Client: The target is a DUF5333 domain-containing protein from Tateyamaria.

Target sequence: MRAMTMTMALILSLSAGAISAKPHLRDVPEVDGTLLAVGIADEIRKNCPAISARMVKALGVVRAVGARARALGYSDAEIDAYRKSDTEKARLRAQRDAYLAEAGATPGASDGYCRLGREEIEKGGQVGALLRMN

Starting minibinder: MSFDAEELRESMKNDIEEWLENLDPEELKKKMVENFDIDADEEGLTEEELVEKARALKEELEQ

Co-folded model of the target and the binder:
Amino acid sequence: MRAMTMTMALILSLSAGAISAKPHLRDVPEVDGTLLAVGIADEIRKNCPAISARMVKALGVVRAVGARARALGYSDAEIDAYRKSDTEKARLRAQRDAYLAEAGATPGASDGYCRLGREEIEKGGQVGALLRMN
Amino acid sequence: MSFDAEELRESMKNDIEEWLENLDPEELKKKMVENFDIDADEEGLTEEELVEKARALKEELEQ
Repeated sequence: MRAMTMTMALILSLSAGAISAKPHLRDVPEVDGTLLAVGIADEIRKNCPAISARMVKALGVVRAVGARARALGYSDAEIDAYRKSDTEKARLRAQRDAYLAEAGATPGASDGYCRLGREEIEKGGQVGALLRMN
Repeated sequence: MSFDAEELRESMKNDIEEWLENLDPEELKKKMVENFDIDADEEGLTEEELVEKARALKEELEQ
């Protein structure tokens, strides 16, 4: 004899009305991904004599990222803390270096950097837009 | 690292300083085109005006 006991487990998913805090800037792709692209371009131009970075454009891109973060509701203090954070810089450097290594650009061998730089320019993505052939 | 504005500005400033100290005007002209899209020939700049433009840019970056 089975007693049919309907235990209504009230699974209160109390998404307890938390207005979700906005994500940290490291998790905003249009901010963090843009800074990564600037870092990749800067490393290419340092290691390939045949390629220059468009330095005024690069500065403008970094400033536009700050303006975009403000438009998304981040304070100047939050933006400044993110941009000056040694932890975030180390993370971005690691991501940059992984991208370069995957593409065959290694320290002391400009051939890999120059090949990647030409490929990026031809693609016309964020990295390539910051570069020019000399 | 040059992916924040302060580091990028410092890098740009140091490059211009080195060029002003070490390059002749034709070499400086080439660097200004390659790195800053400032073309003295297209703008009709004299050598002195190019040097002044490079100095002005360096000073702007010091802020």

Consultant: All structures and binding effects discussed here are predicted by computation, not measured in a laboratory.

Client: The first trial combines Glu7Lys, Glu34Asp and Phe36Gln. The binder's Glu7 forms a salt bridge with target Lys89, while Glu34 rests against target Asn134 and Phe36 against Met55 and Val56.

Consultant: This is expected to reduce affinity, though the model gives no reliable binding position. Placing a positive charge near Lys89 or removing a hydrophobic ring could each hurt, but the changes cannot be separated.

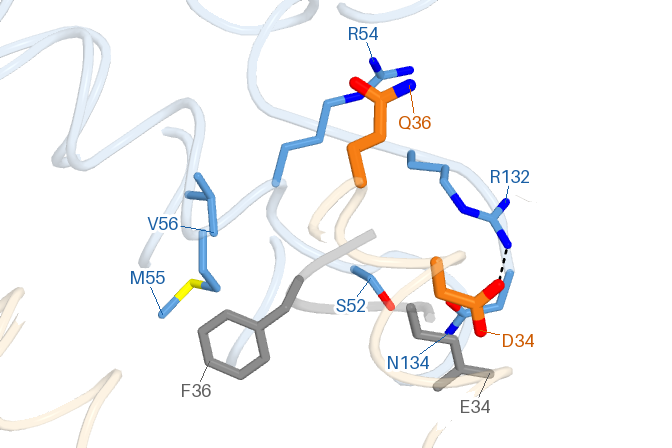
Glu34Asp and Phe36Gln near target Met55, Val56 and Asn134, with old side chains gray, new ones orange and target residues blue. In every panel, a dashed line is a polar contact in that particular model; the text counts only contacts that most of the models share.

Client: What about Phe3Gln, Glu34Ser and Asn35Tyr? Binder Phe3 lies against target Leu35, Gly39, Leu92 and Arg93, Glu34 meets Asn134, and Asn35 shares a backbone hydrogen bond with Met55.

Consultant: The set is predicted to weaken binding, again with an uncertain placement. Polar glutamine may suit the target's leucines poorly, although any of the changes could be responsible.

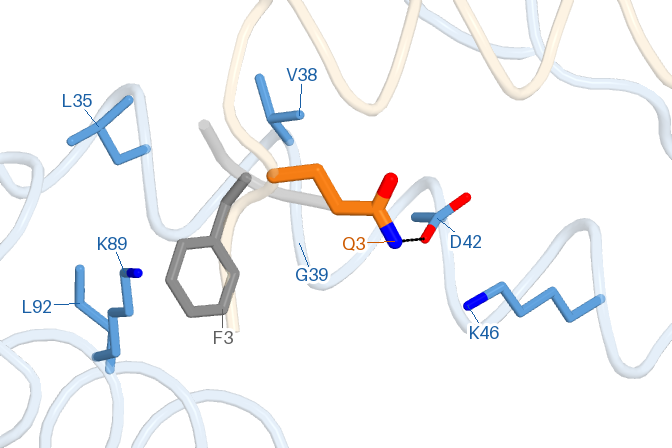
Phe3Gln with target Leu35, Gly39 and Leu92.

Client: And Asp37Ser? This binder loop residue only grazes target Arg132.

Consultant: It is predicted to be damaging, so the starting design stays. There is no dependable pose to interpret, but losing a negative charge near the arginine may matter.

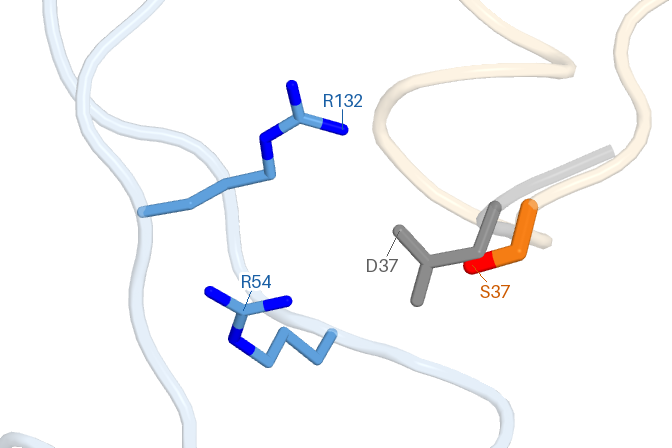
Asp37Ser near target Arg54 and Arg132.

Client: Next come Ser2Ile, Asp15Met and Glu34Leu. Binder Ser2 hydrogen-bonds to target Asp42, Asp15 pairs with Arg45, and Glu34 touches Asn134.

Consultant: Together they are expected to enhance affinity greatly, and this becomes the best design so far. Ile2 lies against target Val38 and Asp42, Met15 against Met55, and Leu34 against Arg132 and Asn134. Binder Met12 also reaches target Val56. Added hydrophobic contact probably outweighs the lost polar bonds, though no single change can take the credit.

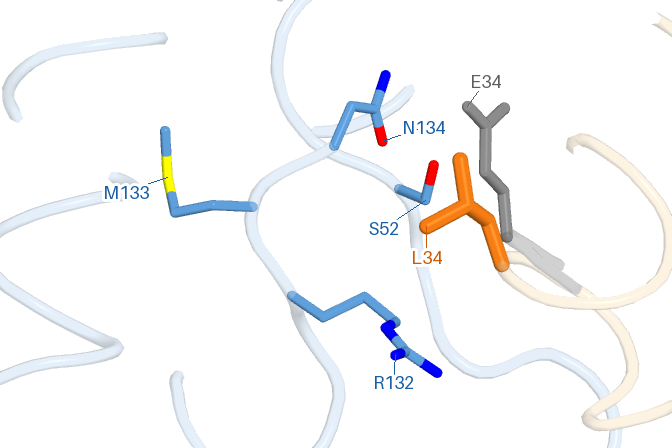
Glu34Leu beside target Arg132 and Asn134.

Client: On that design, what does Phe3Tyr do? The binder's ring now contacts target Leu35, Gly39, Lys89, Leu92 and Arg93.

Consultant: It is predicted to strengthen binding and is carried forward. Tyr3 keeps Leu35, Gly39 and Leu92, while binder Leu8 gains target Val62 and Met15 gains Arg45. Tyrosine preserves the aromatic ring and may settle the neighboring helix better, though its own contacts do not explain the gain.

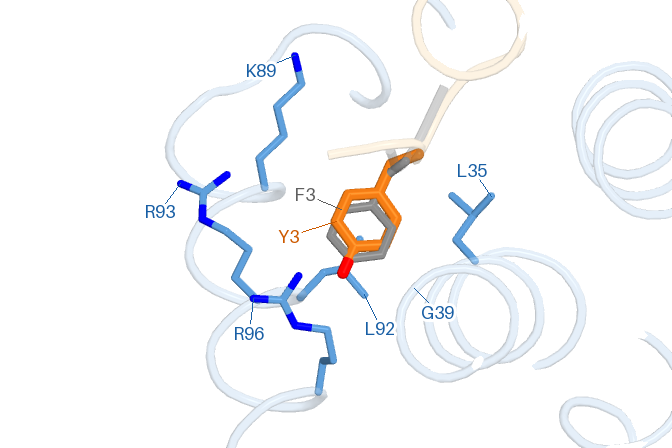
Phe3Tyr among target Leu35, Gly39, Lys89 and Leu92.

Client: How about Arg9His? Binder Arg9, in the first helix, leans on target Leu59 and sits near the similarly charged Arg63.

Consultant: Expect a much weaker binder, according to the prediction. His9 keeps Leu59 and hydrogen-bonds to Arg63, and binder Tyr3 bonds to the backbone of target Arg93. However, Tyr3 loses target Leu35 and Met15 loses Arg45. Those distant losses may cost more than relieving the repulsion gains.

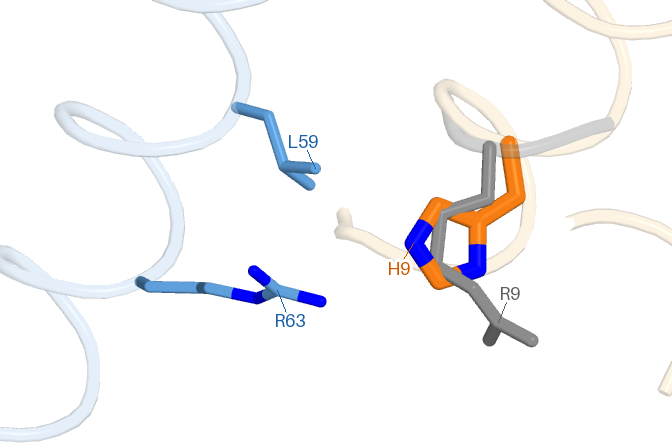
Arg9His with target Leu59 and Arg63.

Client: What of Asp37Gln? In the best design so far, binder Asp37 forms a salt bridge with target Arg132.

Consultant: A large reduction in affinity is expected. Gln37 merely brushes target Arg54. Binder Leu34 also loses Arg132, Arg9 loses Leu59, and Ser11 loses its hydrogen bond to Arg45. With serine also faring poorly, the negative charge seems important here.

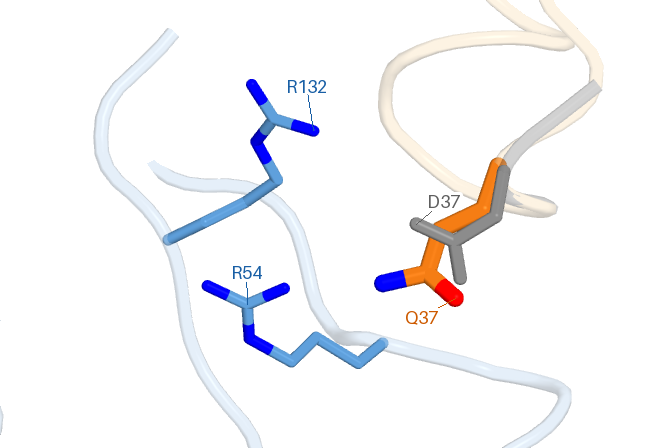
Asp37Gln near target Arg54 and Arg132.

Client: Take Glu6Leu, Glu7Asp and Asp37Asn together. These binder acids form salt bridges with target Arg83, Lys89 and Arg132, respectively.

Consultant: The combination is predicted to be highly damaging. The binder shifts, Leu6 and Asn37 find no lasting partner, and Asp7 switches to target Arg93. Binder Ser11 gains a bond to target Asp42, but Asp4, Leu8 and Arg9 lose Arg83, Val62 and Leu59. Disrupted charge pairing is a plausible cause, without singling out one change.

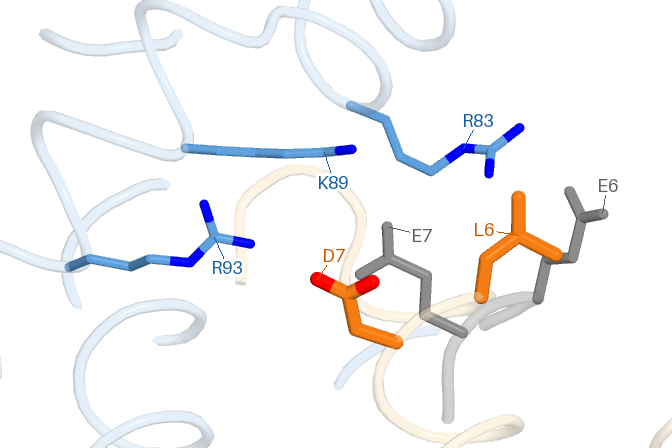
Glu6Leu and Glu7Asp near target Arg83, Lys89 and Arg93.

Client: And Ala5Phe? Binder Ala5, on the first helix, makes only faint contact with target Leu59, Val62 and Arg63.

Consultant: Binding is predicted to weaken sharply. Phe5 presses against those same residues, and binder Arg9 is no longer close to Arg63. Both look helpful, so the contacts do not explain the result. The ring may simply be too bulky.

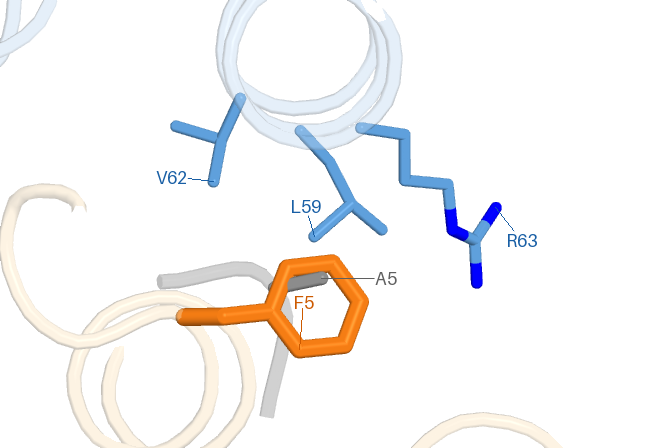
Ala5Phe beside target Leu59, Val62 and Arg63.

Client: What happens with Met1Phe? The binder's first residue lies along target Arg93 and Arg96.

Consultant: That design is expected to be a weaker binder. Phe1 contacts target Lys89 and Arg93, giving up Arg96. Flexible methionine may follow these long side chains better than a rigid ring does.

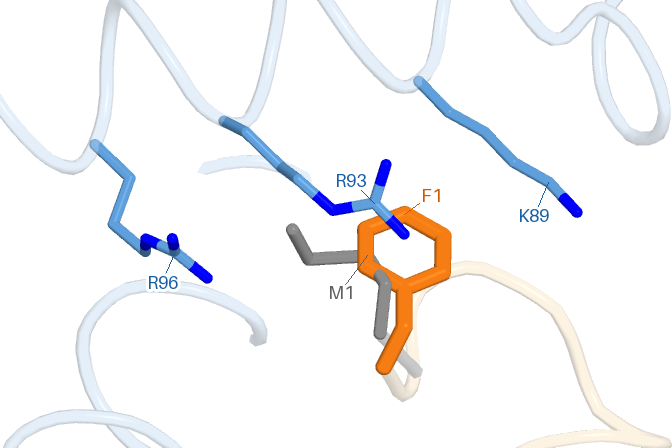
Met1Phe with target Lys89, Arg93 and Arg96.

Client: Consider Asp4Ala, Leu8Phe and Phe36Met. Binder Asp4 forms a salt bridge with target Arg83, Leu8 sits against Ala58, Leu59 and Val62, and Phe36 covers Met55 and Val56.

Consultant: These are expected to reduce affinity substantially. Met36 keeps its partners, but Ala4 hardly reaches the target, and Phe8 meets target Val38, Asp42 and Ala58 as the binder shifts. Binder Glu7 trades target Lys89 for Arg93, Tyr3 loses Leu35, and Arg9 loses Leu59. Crowding at position 8 could drive the shift, but that change is not isolated.

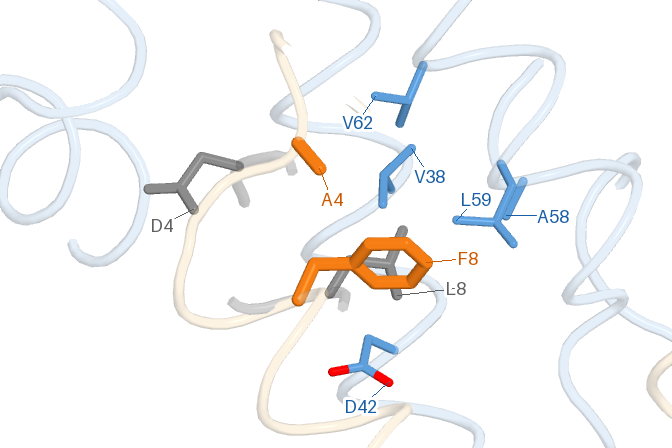
Leu8Phe and Asp4Ala near target Val38, Asp42, Ala58, Leu59 and Val62, with the old binder laid onto the new pose.

Client: What about Glu7Leu alone, at the binder's salt bridge with target Lys89?

Consultant: Weaker binding is predicted. Leu7 has no persistent contact, and binder Met15 loses target Arg45. Glutamate's charge probably matters, and perhaps its reach, since the designs with lysine or aspartate here also fared poorly, albeit with other changes.

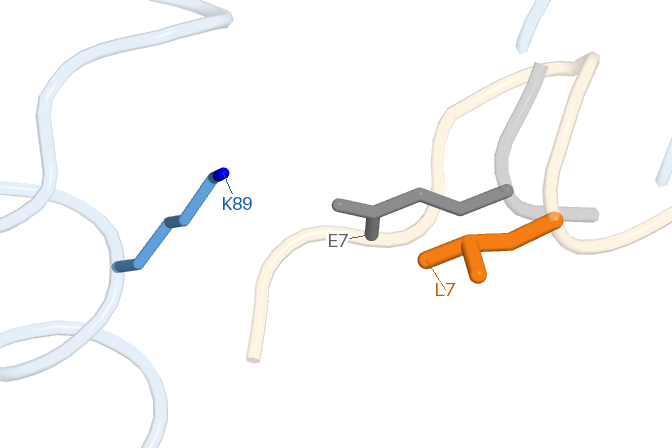
Glu7Leu near target Lys89.

Client: And Phe36Tyr, where the binder's second helix meets target Met55 and Val56?

Consultant: It is predicted to be very damaging. Tyr36 touches the same residues, while the distant salt bridge from binder Asp4 to target Arg83 disappears. A hydroxyl may be unwelcome in this hydrophobic spot, but the local contacts do not account for so large an effect.

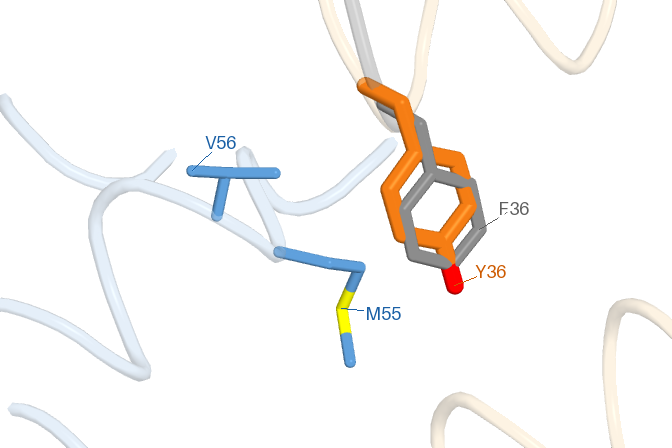
Phe36Tyr against target Met55 and Val56.

Client: How does Leu8Val fare? Binder Leu8 contacts target Ala58, Leu59 and Val62.

Consultant: It is expected to enhance affinity, giving a new best design so far. Val8 keeps Leu59 and Val62 and lets go of Ala58. A smaller hydrophobic side chain may seat more comfortably against this target helix.

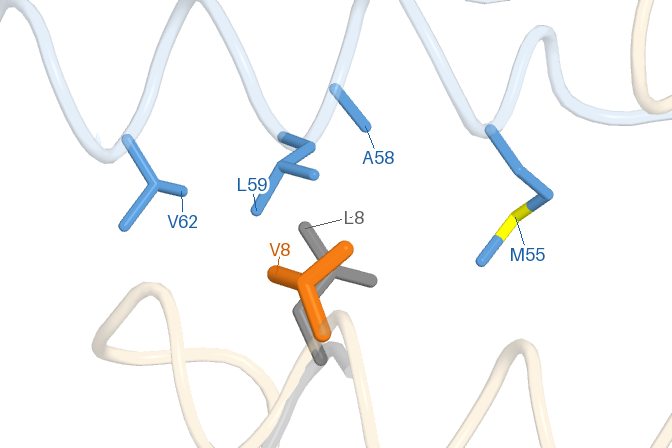
Leu8Val beside target Ala58, Leu59 and Val62.

Client: With Val8 in place, what about Asp4Ser? Binder Asp4 now rests on target Arg83 without a salt bridge.

Consultant: This is predicted to be tolerated, with essentially unchanged binding, and is not carried forward. Ser4 still meets Arg83, although binder Val8 loses target Val62. The charge at position 4 appears dispensable in this design.

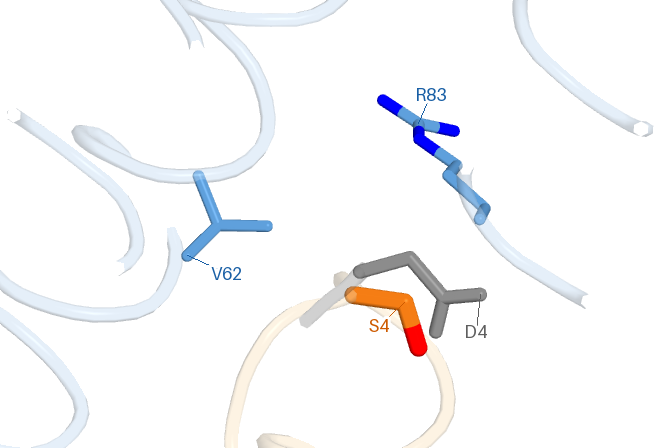
Asp4Ser near target Val62 and Arg83.

Client: And Asp4Ser with Val8Ile and Arg9Lys? Binder Asp4 touches target Arg83, Val8 touches Leu59 and Val62, and Arg9 lies on Leu59 near Arg63.

Consultant: Together they are predicted to weaken binding. Ser4 only skims target Val62, Ile8 adds Ala58, and Lys9 keeps arginine's neighbors. Binder Ser11 loses its hydrogen bond to target Arg45. Since Asp4Ser alone makes little difference, extra bulk at position 8 or lysine at position 9 is the likelier cause.

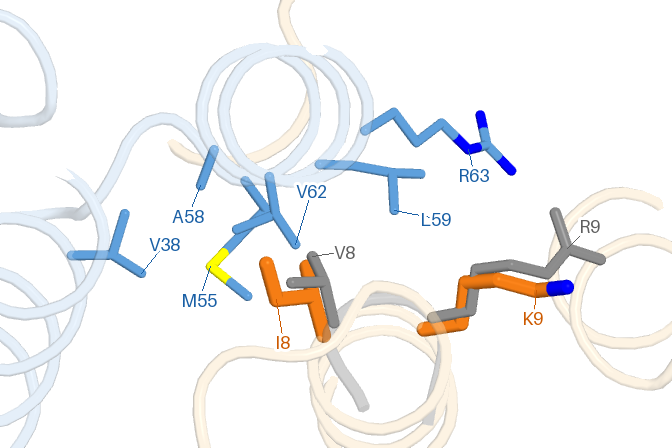
Val8Ile and Arg9Lys near target Ala58, Leu59, Val62 and Arg63.

Client: Which design is best overall?

Consultant: The one carrying Ser2Ile, Phe3Tyr, Leu8Val, Asp15Met and Glu34Leu. It is expected to be a much stronger binder than the starting design, and its interface is predicted with confidence.

Final sequence: MIYDAEEVRESMKNMIEEWLENLDPEELKKKMVLNFDIDADEEGLTEEELVEKARALKEELEQ

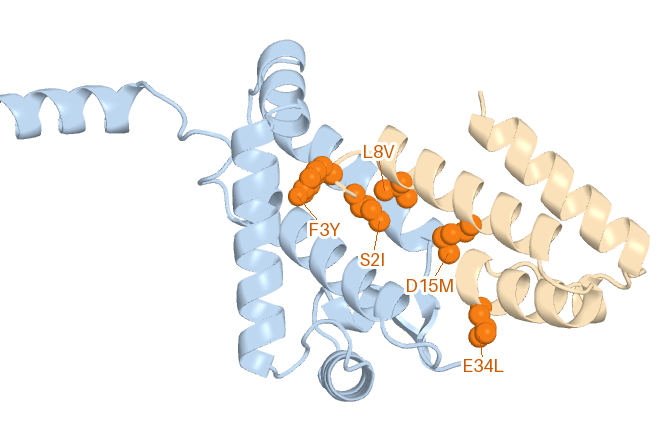
The whole final complex, with the target pale blue, the binder pale orange and side chains that differ from the start as orange spheres.

Client: So what does this target want from a binder?

Consultant: The predictions favor well-fitted hydrophobic side chains supported by a few acids. Binder Tyr3 supplies a ring against target Leu35 and Leu92, and in the final model it hydrogen-bonds to the backbone of Lys89. Compact Val8, with Met12 and Phe36, covers the target's Met55, Leu59 and Val62. Ile2, Met15 and Leu34 are favored as a group, lying against target Val38, Met55 and Arg132, respectively.

The predictions also favor keeping binder Glu7 for target Lys89 and Asp37 for Arg132, along with flexible Met1 and with Arg9, despite its positive neighbor. Binder Ser11 bonds to target Arg45 and Asn35 to the backbone of Met55, though neither is changed alone. Position 4 accepts serine. What they disfavor is removing the acid at binder position 7 or 37, phenylalanine at 1 or 5, histidine at 9, tyrosine at 36, and probably anything larger than valine at 8.